The starting design was a nanobody set against a carbohydrate binding module family 25 domain-containing protein from Bacillota. All contacts and outcomes here come from predicted structures evaluated at the interface, and none was measured.

Target sequence: MHYETHEVPVKVKPMPITYGERVTVLYNGILGQNPGEEVYVHTGYGRNDNWRMVKDIKMEKTRSGWEASFTVTDDSRLNMCFKDNHNRWDNNYGKNWSFEVHNGELGI

Starting nanobody: QLQLVESGGGLVQAGGSMRLSCAASGSISRYNMGWHRQAPGKQRELVAAISAGYTLYDDSVKGRFTISRDNTKNTVYLQMNSLKVEDTAVYYCARNELTWPPKLYWGQGTQVTVSS

Folding the sequences together gives this model.
């Protein structure tokens, strides 16, 4: 599968993602578009079909979209999807969002 | 109860074009929508999906197929250009349900047959 789009609904900064460093997730998908809605990023690590260390992190609504920041605590892939305060989920049509994590041993 | 009804399939010559439509009985604006296909003897596979602001495509259809939506008509489209015999399949519309665990709600399908 590959994306053909002008704008993607999930961005992570900085790229590349490095173990032990903070990242900021920006979300502009199908959730959180009405007043009173709250959005959480649902994160996990490892294989996209078997996540470890699953967390829900409340996101903040900004002018750029929904944002959350957290420290990357594992050196395997960082996986995420999103949920709201009405038990609705955005899982990217079942694919989630999955990113490589670098172990911080650059140049070794 | 949601219903998804595909239309626009039929017989087309290789190199030709065809547009599929998927009419939904309820809102699609807050959902990820997709088209899948199943060729004889093969598993059903994702062809294209559309979200709020982006689309994704299987590599086999890149540059030839375009998914789009009209939220005011609750309709999803698949424009298929430069059709090949290997595009022959039953095409299914699906809505990515917002529940946990996630699942797809399927339409009935429409046959696309590409002749050489």
């Amino acid at each position: 599968m590959h994306y053909e789009t002008h704008e993607v609904p999930v961005k992570v900064k900085p790229m590349p993602i490095t173990y032990g460093e903070r990242v900021t997730v920006l979300y502009n998908g199908i959730l959180g578009q009405n007043p009173g809605e709250e959005v959480y990023v649902h994160t996990g690590y490892g294989r996209n079909d078997n996540w470890r260390m699953v967390k829900d992190i409340k996101m903040e609504k900004t002018r750029s979209g929904w944002e959350a920041s957290f420290t990357v605590t594992d050196d395997s892939r960082l996986n995420m999807c999103f949920k709201d305060n009405h038990n609705r989920w955005d899982n990217n049509y079942g694919k989630n969002w999955s990113f490589e994590v670098h172990n911080g041993e650059l140049g070794i | 109860q949601l219903q998804l009804v595909e239309s626009g399939g039929g017989l087309v010559q290789a190199g030709g074009s065809m547009r599929l439509s998927c009419a939904a009985s309820g809102s699609i604006s807050r959902y990820n929508m997709g088209w899948h296909r199943q060729a004889p003897g093969k598993q059903r596979e994702l062809v294209a999906a559309i979200s709020a602001g982006y689309t994704l495509y299987d590599d086999s259809v890149k540059g030839r197929f375009t998914i789009s939506r009209d939220n005011t008509k609750n309709t999803v489209y698949l424009q298929m250009n430069s059709l090949k015999v290997e595009d022959t399949a039953v095409y299914y519309c699906a809505r990515n349900e917002l529940t946990w665990p996630p699942k797809l709600y399927w339409g009935q399908g429409t046959q696309v047959t590409v002749s050489s």

With each chain numbered sequentially, rather than by an antibody scheme, the interface centred on target Tyr93. Around it sat the binder's Asn32, His36, Leu46, Ala49, Asn96 and Leu104. CDR2 ran along the target's N-terminal stretch, while in CDR3, Leu98 made a backbone hydrogen bond with target Trp89 and Trp100 rested against that same residue.

The first variant combined R30G, N32T and N96Q, and it ranked lower than the start. The binder lost a salt bridge from Arg30 to target Glu37 and a hydrogen bond from Asn32 to target Asp90. Position 96 switched its hydrogen bond from the backbone of target Tyr93 to Asn91. The polar losses may have added up, but no single edit could be blamed. The start remained the parent, the design on which further edits were built.

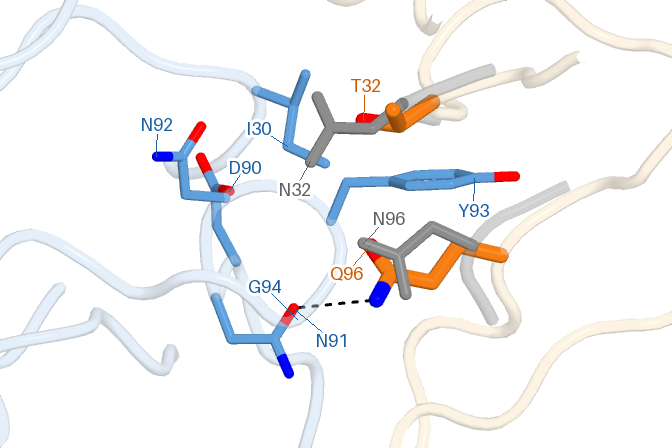
N96Q and N32T, with old side chains in gray, new ones in orange and target residues, including Asp90, Asn91 and Tyr93, in blue. These views use one predicted model apiece and draw its polar contacts as dashes; a bond that most other predictions lack is treated as absent in the text.

R30Y with P102G was predicted to bind more weakly. In the parent, Arg30 paired with target Glu37 and Pro102 lay against target Asn91. The variant could not be placed reliably, so its contacts were unknown, though trading proline for glycine may have loosened CDR3.

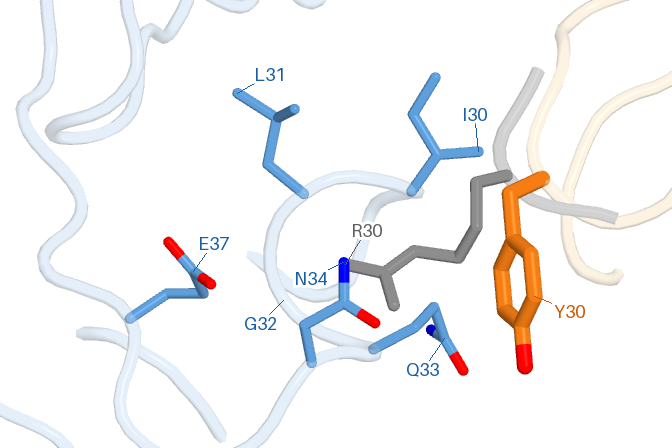
R30Y near target Ile30, Gln33 and Glu37.

T55Y and T99M together ranked far lower, with no dependable binding orientation. Binder Thr55 had hydrogen-bonded to the backbone of target Glu4 through both its backbone and side chain, whereas Thr99 only grazed target Trp89. A tyrosine probably could not reproduce threonine's short-range bond.

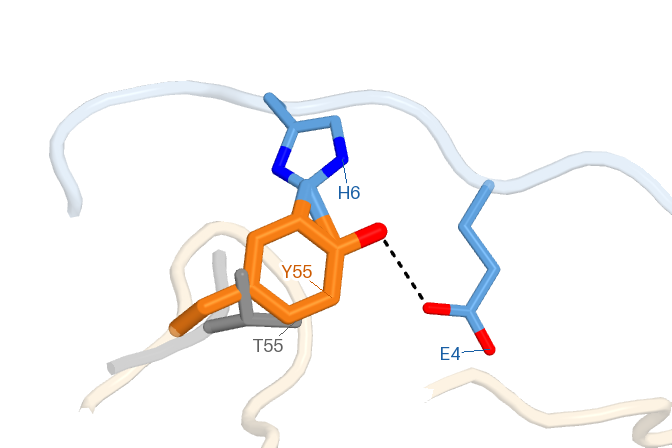
T55Y beside target Glu4 and His6.

With R30T, A52S and N96S, the modelled interaction got stronger, and this variant became the parent. Thr30 gave up the salt bridge and only brushed target Ile30, while Ser52 stayed in light contact with the same loop. Ser96 still packed against target Tyr93 but lacked the old hydrogen bond. Elsewhere, Tyr57 left target Glu4, Thr99 gained a backbone hydrogen bond to target Asn91, and Pro102 reached target Gly94. A better-seated CDR3 may have outweighed the losses.

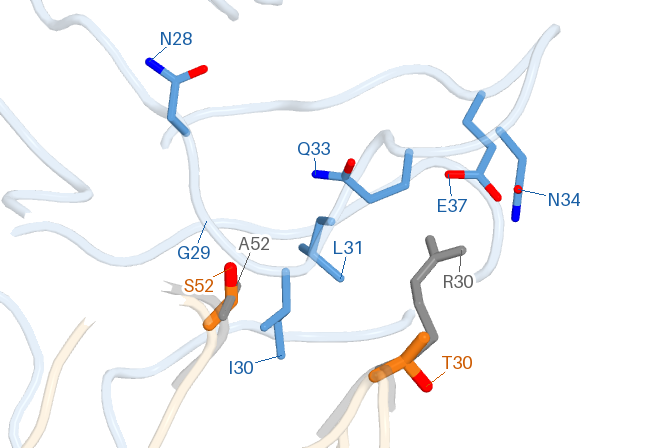
R30T and A52S near target Gly29, Ile30 and Glu37.

The combination of G34R, S51R and G53L was predicted to be strongly deleterious and left the pose uncertain. In the parent, Gly34 skimmed target Tyr93, Ser51 skimmed target Ile30, and Gly53 shared a backbone hydrogen bond with target Glu7. Enlarging all these small residues at once plausibly crowded the interface.

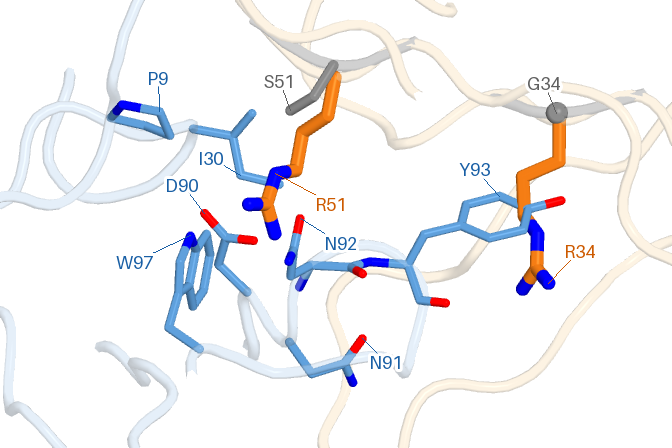
S51R and G34R laid onto the parent's pose, near target Ile30, Asp90 and Tyr93.

S96Q plus W100P was expected to hurt badly. The edits replaced Ser96, which lay against target Tyr93, and Trp100, which lay against target Trp89, and no trustworthy pose emerged. Proline removes a broad aromatic surface and restricts the backbone, either of which could have unsettled CDR3.

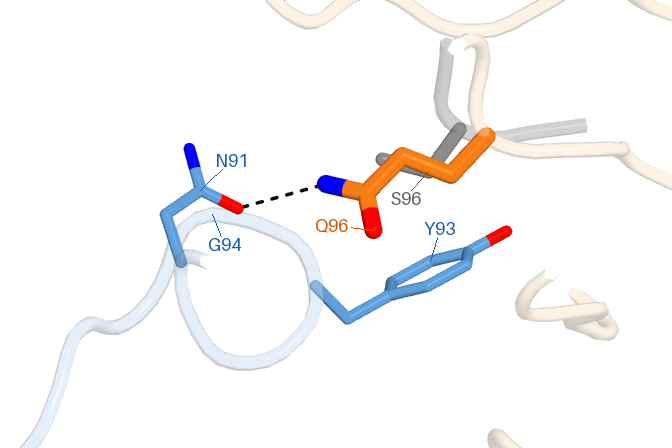
S96Q beside target Asn91, Tyr93 and Gly94.

A variant carrying S51M and L56F was predicted to bind more tightly, and both CDR2 edits were kept. The parent's Leu56 had only a glancing contact with target Asn92, but Phe56 packed against target Met1 and Lys95. An aromatic ring suits the long hydrocarbon portions of those side chains, which may explain the gain. Position 51 traded a faint contact with target Ile30 for faint ones with Asn92 and Tyr93.

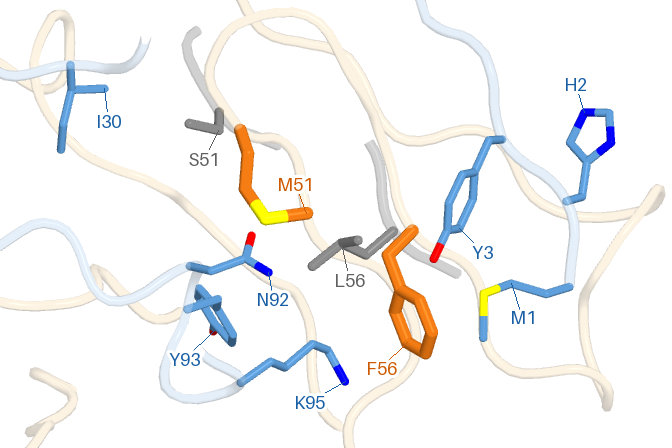
L56F and S51M with target Met1, Asn92, Tyr93 and Lys95.

N32Q and M51S weakened the modelled interaction. Where Asn32 had made only light contacts, Gln32 packed against target Ile30 and Tyr93 and hydrogen-bonded to Asp90 and the Tyr93 backbone. Ser51 went back to brushing target Ile30. Meanwhile, binder Tyr54 lost its hydrogen bond to target Asn92 and Trp100 lost contact with target Cys81, so the local gains may have come at a cost elsewhere.

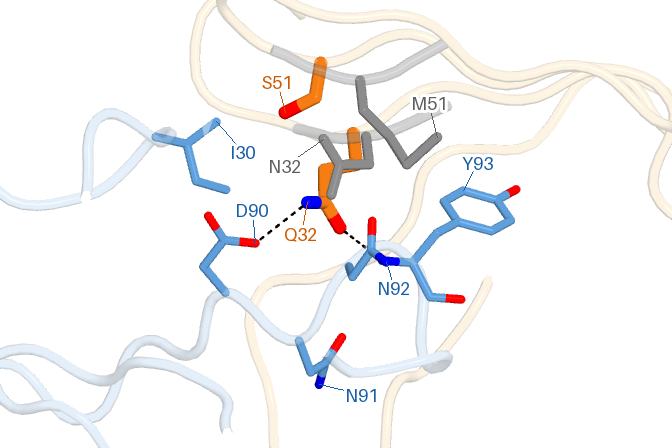
N32Q and M51S near target Ile30, Asp90 and Tyr93.

Pairing S96N with W100P ranked far lower and gave no reliable pose. The parent's Ser96 had touched target Tyr93, and its Trp100 had covered target Cys81 and Trp89. Since the starting design accommodated Asn96, the proline was the likelier cause.

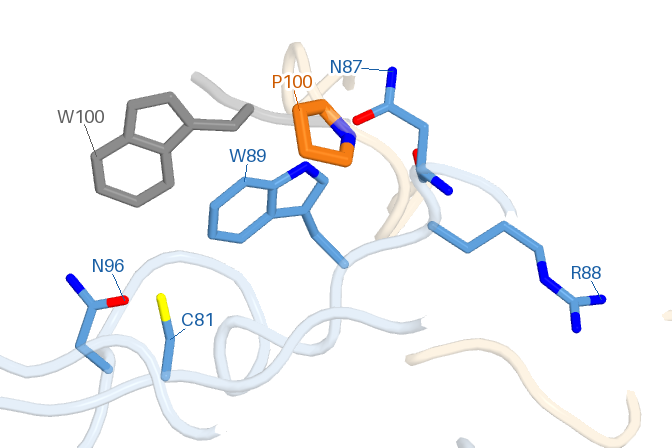
W100P laid onto the parent's pose, beside target Cys81 and Trp89.

M51H with Y57Q was predicted to be deleterious. His51 engaged more closely than methionine had, hydrogen-bonding to target Asn92 and packing against it and Trp97. However, Gln57 lost tyrosine's slight contact with target His2, Tyr54 came off target Thr5, and Phe56 came off target Lys95. That lost CDR2 packing may have mattered more than the new bond.

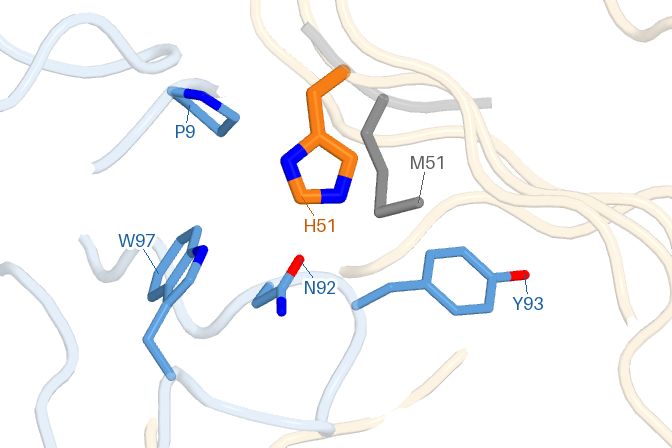
M51H among target Pro9, Asn92, Tyr93 and Trp97.

The edits S52G and S96A were expected to hurt. Gly52 gave up serine's packing against target Gly29, while Ala96 stayed against target Tyr93. Binder Asn32 gained a hydrogen bond to target Asp90, but Tyr54 lost its own to target Asn92 and Phe56 left target Lys95. A flexible glycine may have let CDR2 shift.

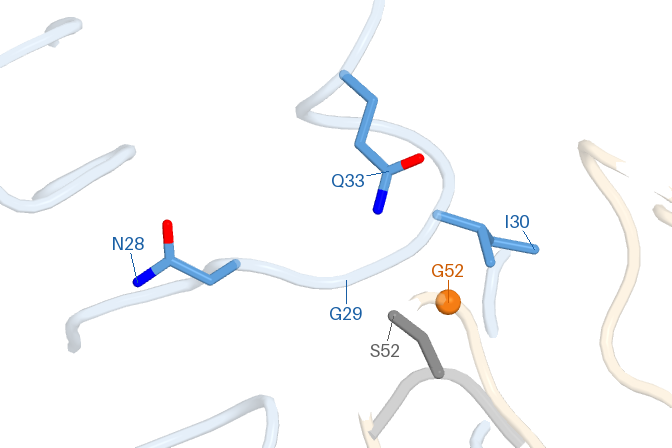
S52G near target Asn28, Gly29, Ile30 and Gln33.

With G34T and L98K, the nanobody was predicted to bind much more weakly, and its placement became unclear. Leu98 had lain against target Arg88 while bonding to the Trp89 backbone, so lysine would probably bring two positive charges together. Threonine also added bulk where Gly34 had just reached target Tyr93.

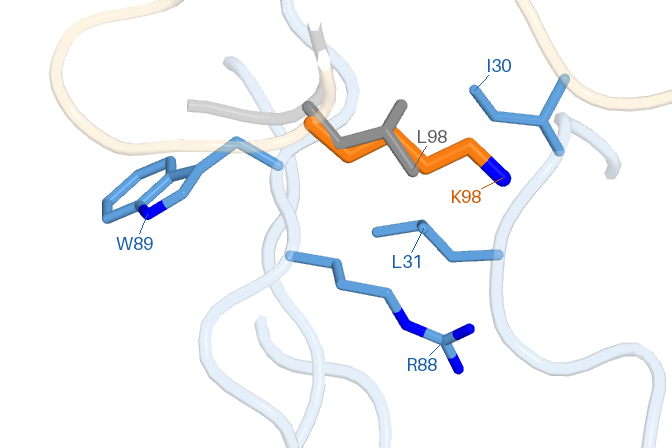
L98K laid onto the parent's pose, near target Arg88 and Trp89.

S52F with Y57S was predicted to be roughly neutral, and the parent was retained. Phe52 extended serine's contact with target Gly29 to include Ile30 and Gln33. Ser57 lost the light touch on target His2, and Tyr54 slipped off target Thr5, so gains and losses may have cancelled.

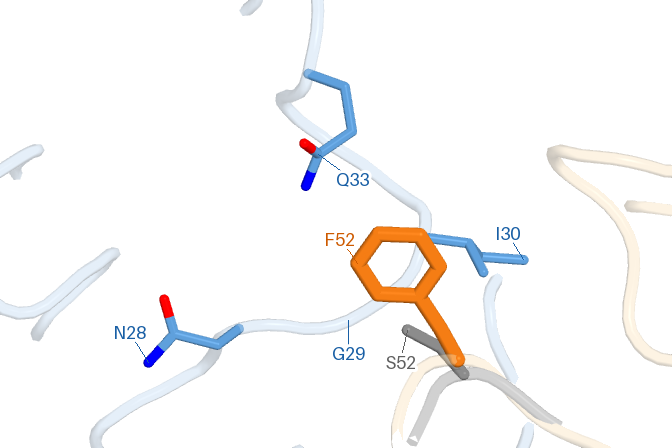
S52F beside target Gly29, Ile30 and Gln33.

The modelled interaction got far weaker with S96E and W100S, and no convincing pose was found. Serine could hardly replace the binder tryptophan's coverage of target Cys81 and Trp89. Glutamate also put a longer side chain at a position that had packed against target Tyr93, and the two effects could not be separated.

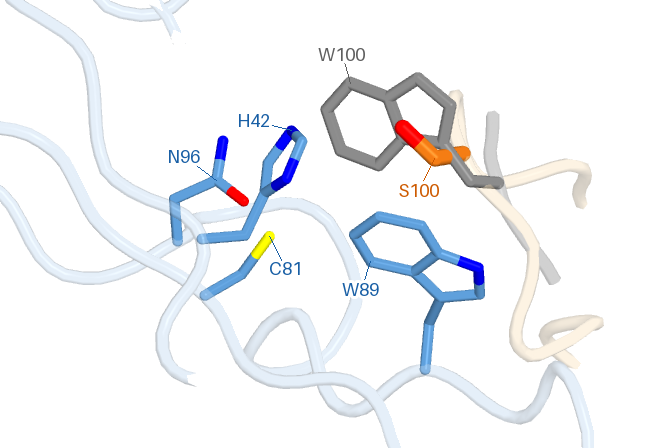
W100S near target His42, Cys81 and Trp89.

A variant with N32W, Y57L and L98S ranked lower. Trp32 replaced light contacts with a hydrogen bond to target Asp90 and packing against Asn92 and Tyr93, while Leu57 made no lasting contact. Ser98 kept the backbone bond with target Trp89 but no longer lay against Arg88. The binder also lost Tyr54's bond to target Asn92 and Trp100's contact with target Cys81. Both had gone in the Gln32 variant too, suggesting that a larger residue at binder position 32 disturbed the wider fit.

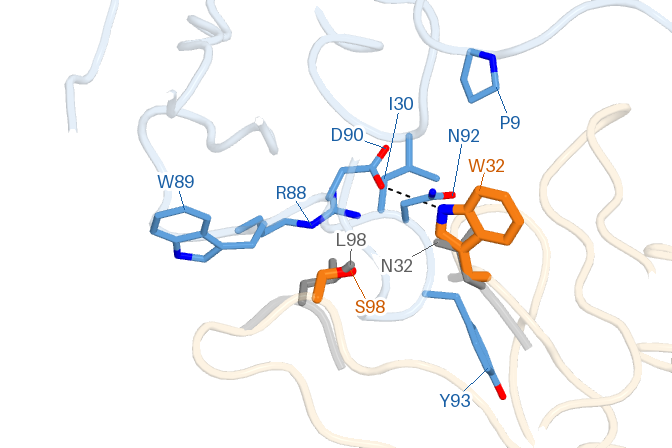
L98S and N32W with target Arg88, Trp89, Asp90 and Tyr93.

M51S combined with S96G was predicted to bind more weakly. Gly96 scarcely reached target Tyr93, where serine had packed, and position 51 exchanged light contacts with target Asn92 and Tyr93 for one with Ile30. Binder Asn32 and Gly34 picked up contacts with that tyrosine, apparently without making up the difference.

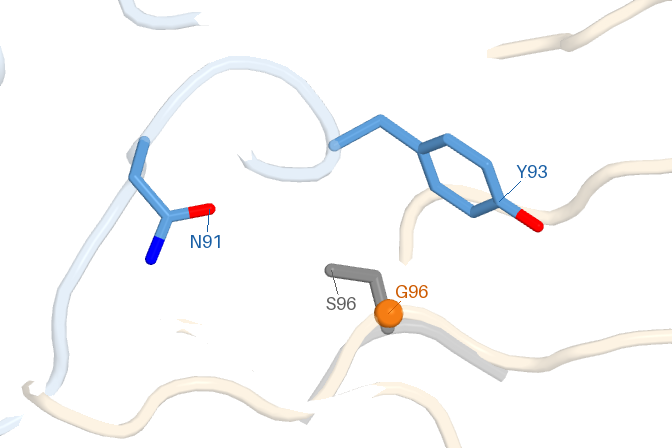
S96G beside target Asn91 and Tyr93.

S52W and W100R were expected to hurt greatly. Trp52 spread across target Gly29, Ile30 and Gln33, as phenylalanine had in the neutral variant. Arg100 still met target Trp89 but lost Cys81. The comparison pointed toward W100R, perhaps because a flexible, charged side chain is a poor substitute for a flat ring on this patch.

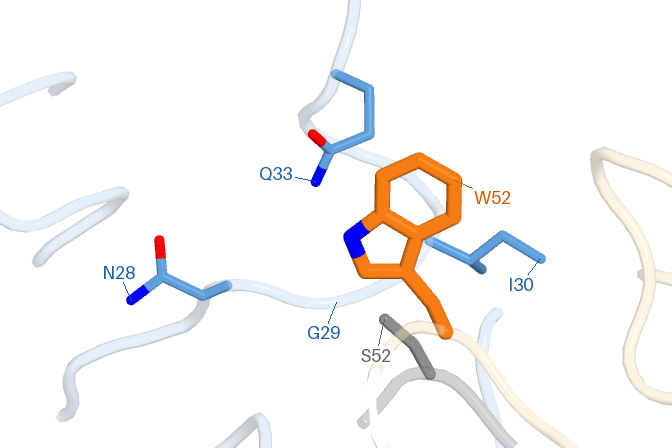
S52W near target Gly29, Ile30 and Gln33.

T30Y with S96D ranked higher, and both edits were carried forward. Tyr30 packed against target Gln33, where threonine had only grazed Ile30, and Asp96 kept the contact with target Tyr93. Binder Asn32 settled against that tyrosine and Ser52 against target Ile30, although Trp100 lost target Cys81. The added packing may explain the gain, since the contacts showed no particular role for aspartate's charge.

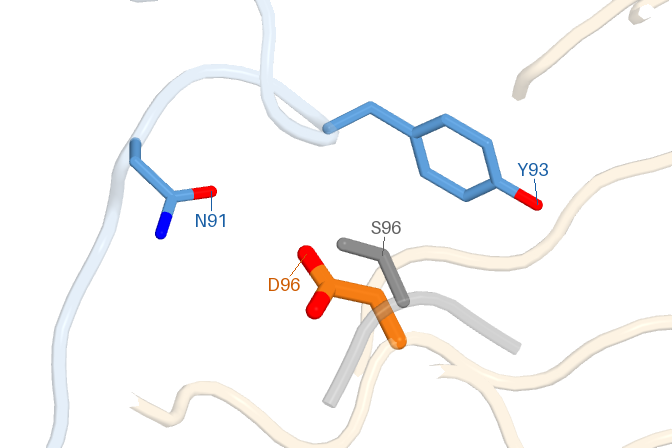
S96D beside target Asn91 and Tyr93.

That variant was the best overall. It ranked far higher than the start and had a confidently predicted interface, with the net edits R30Y, S51M, A52S, L56F and N96D.

Final nanobody: QLQLVESGGGLVQAGGSMRLSCAASGSISYYNMGWHRQAPGKQRELVAAIMSGYTFYDDSVKGRFTISRDNTKNTVYLQMNSLKVEDTAVYYCARDELTWPPKLYWGQGTQVTVSS

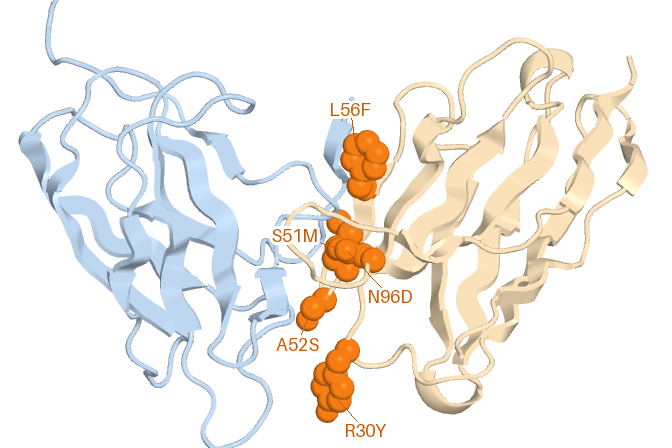
The whole final complex, with the target in pale blue, the binder in pale orange and the side chains that differ from the start as orange spheres.

The predictions favored a binder that surrounded target Tyr93, using a hydrogen bond from His36 and packing from Asn32, Leu46, Ala49, Leu104 and a short polar residue, serine or aspartate, at position 96. In CDR3, they favored leucine at 98 against target Arg88, tryptophan at 100 against target Trp89, and proline at 102 against target Asn91 and Gly94. Aromatic side chains served elsewhere too, with Tyr30 on target Gln33, Tyr54 on target Pro9 and Asn92, and Phe56 on target Met1, His2 and Lys95. Methionine at binder position 51 and serine at 52 accompanied the gains.

Because the edits came in groups, the things to avoid remained inferences. The clearest was replacing binder Trp100, since every variant that did so ranked far lower. The predictions also disfavored variants that enlarged binder Asn32, Gly34, Gly53 or Thr55, or put a positive charge beside target Arg88. New hydrogen bonds alone were not enough, and several variants that gained them ranked lower while losing contacts in CDR2.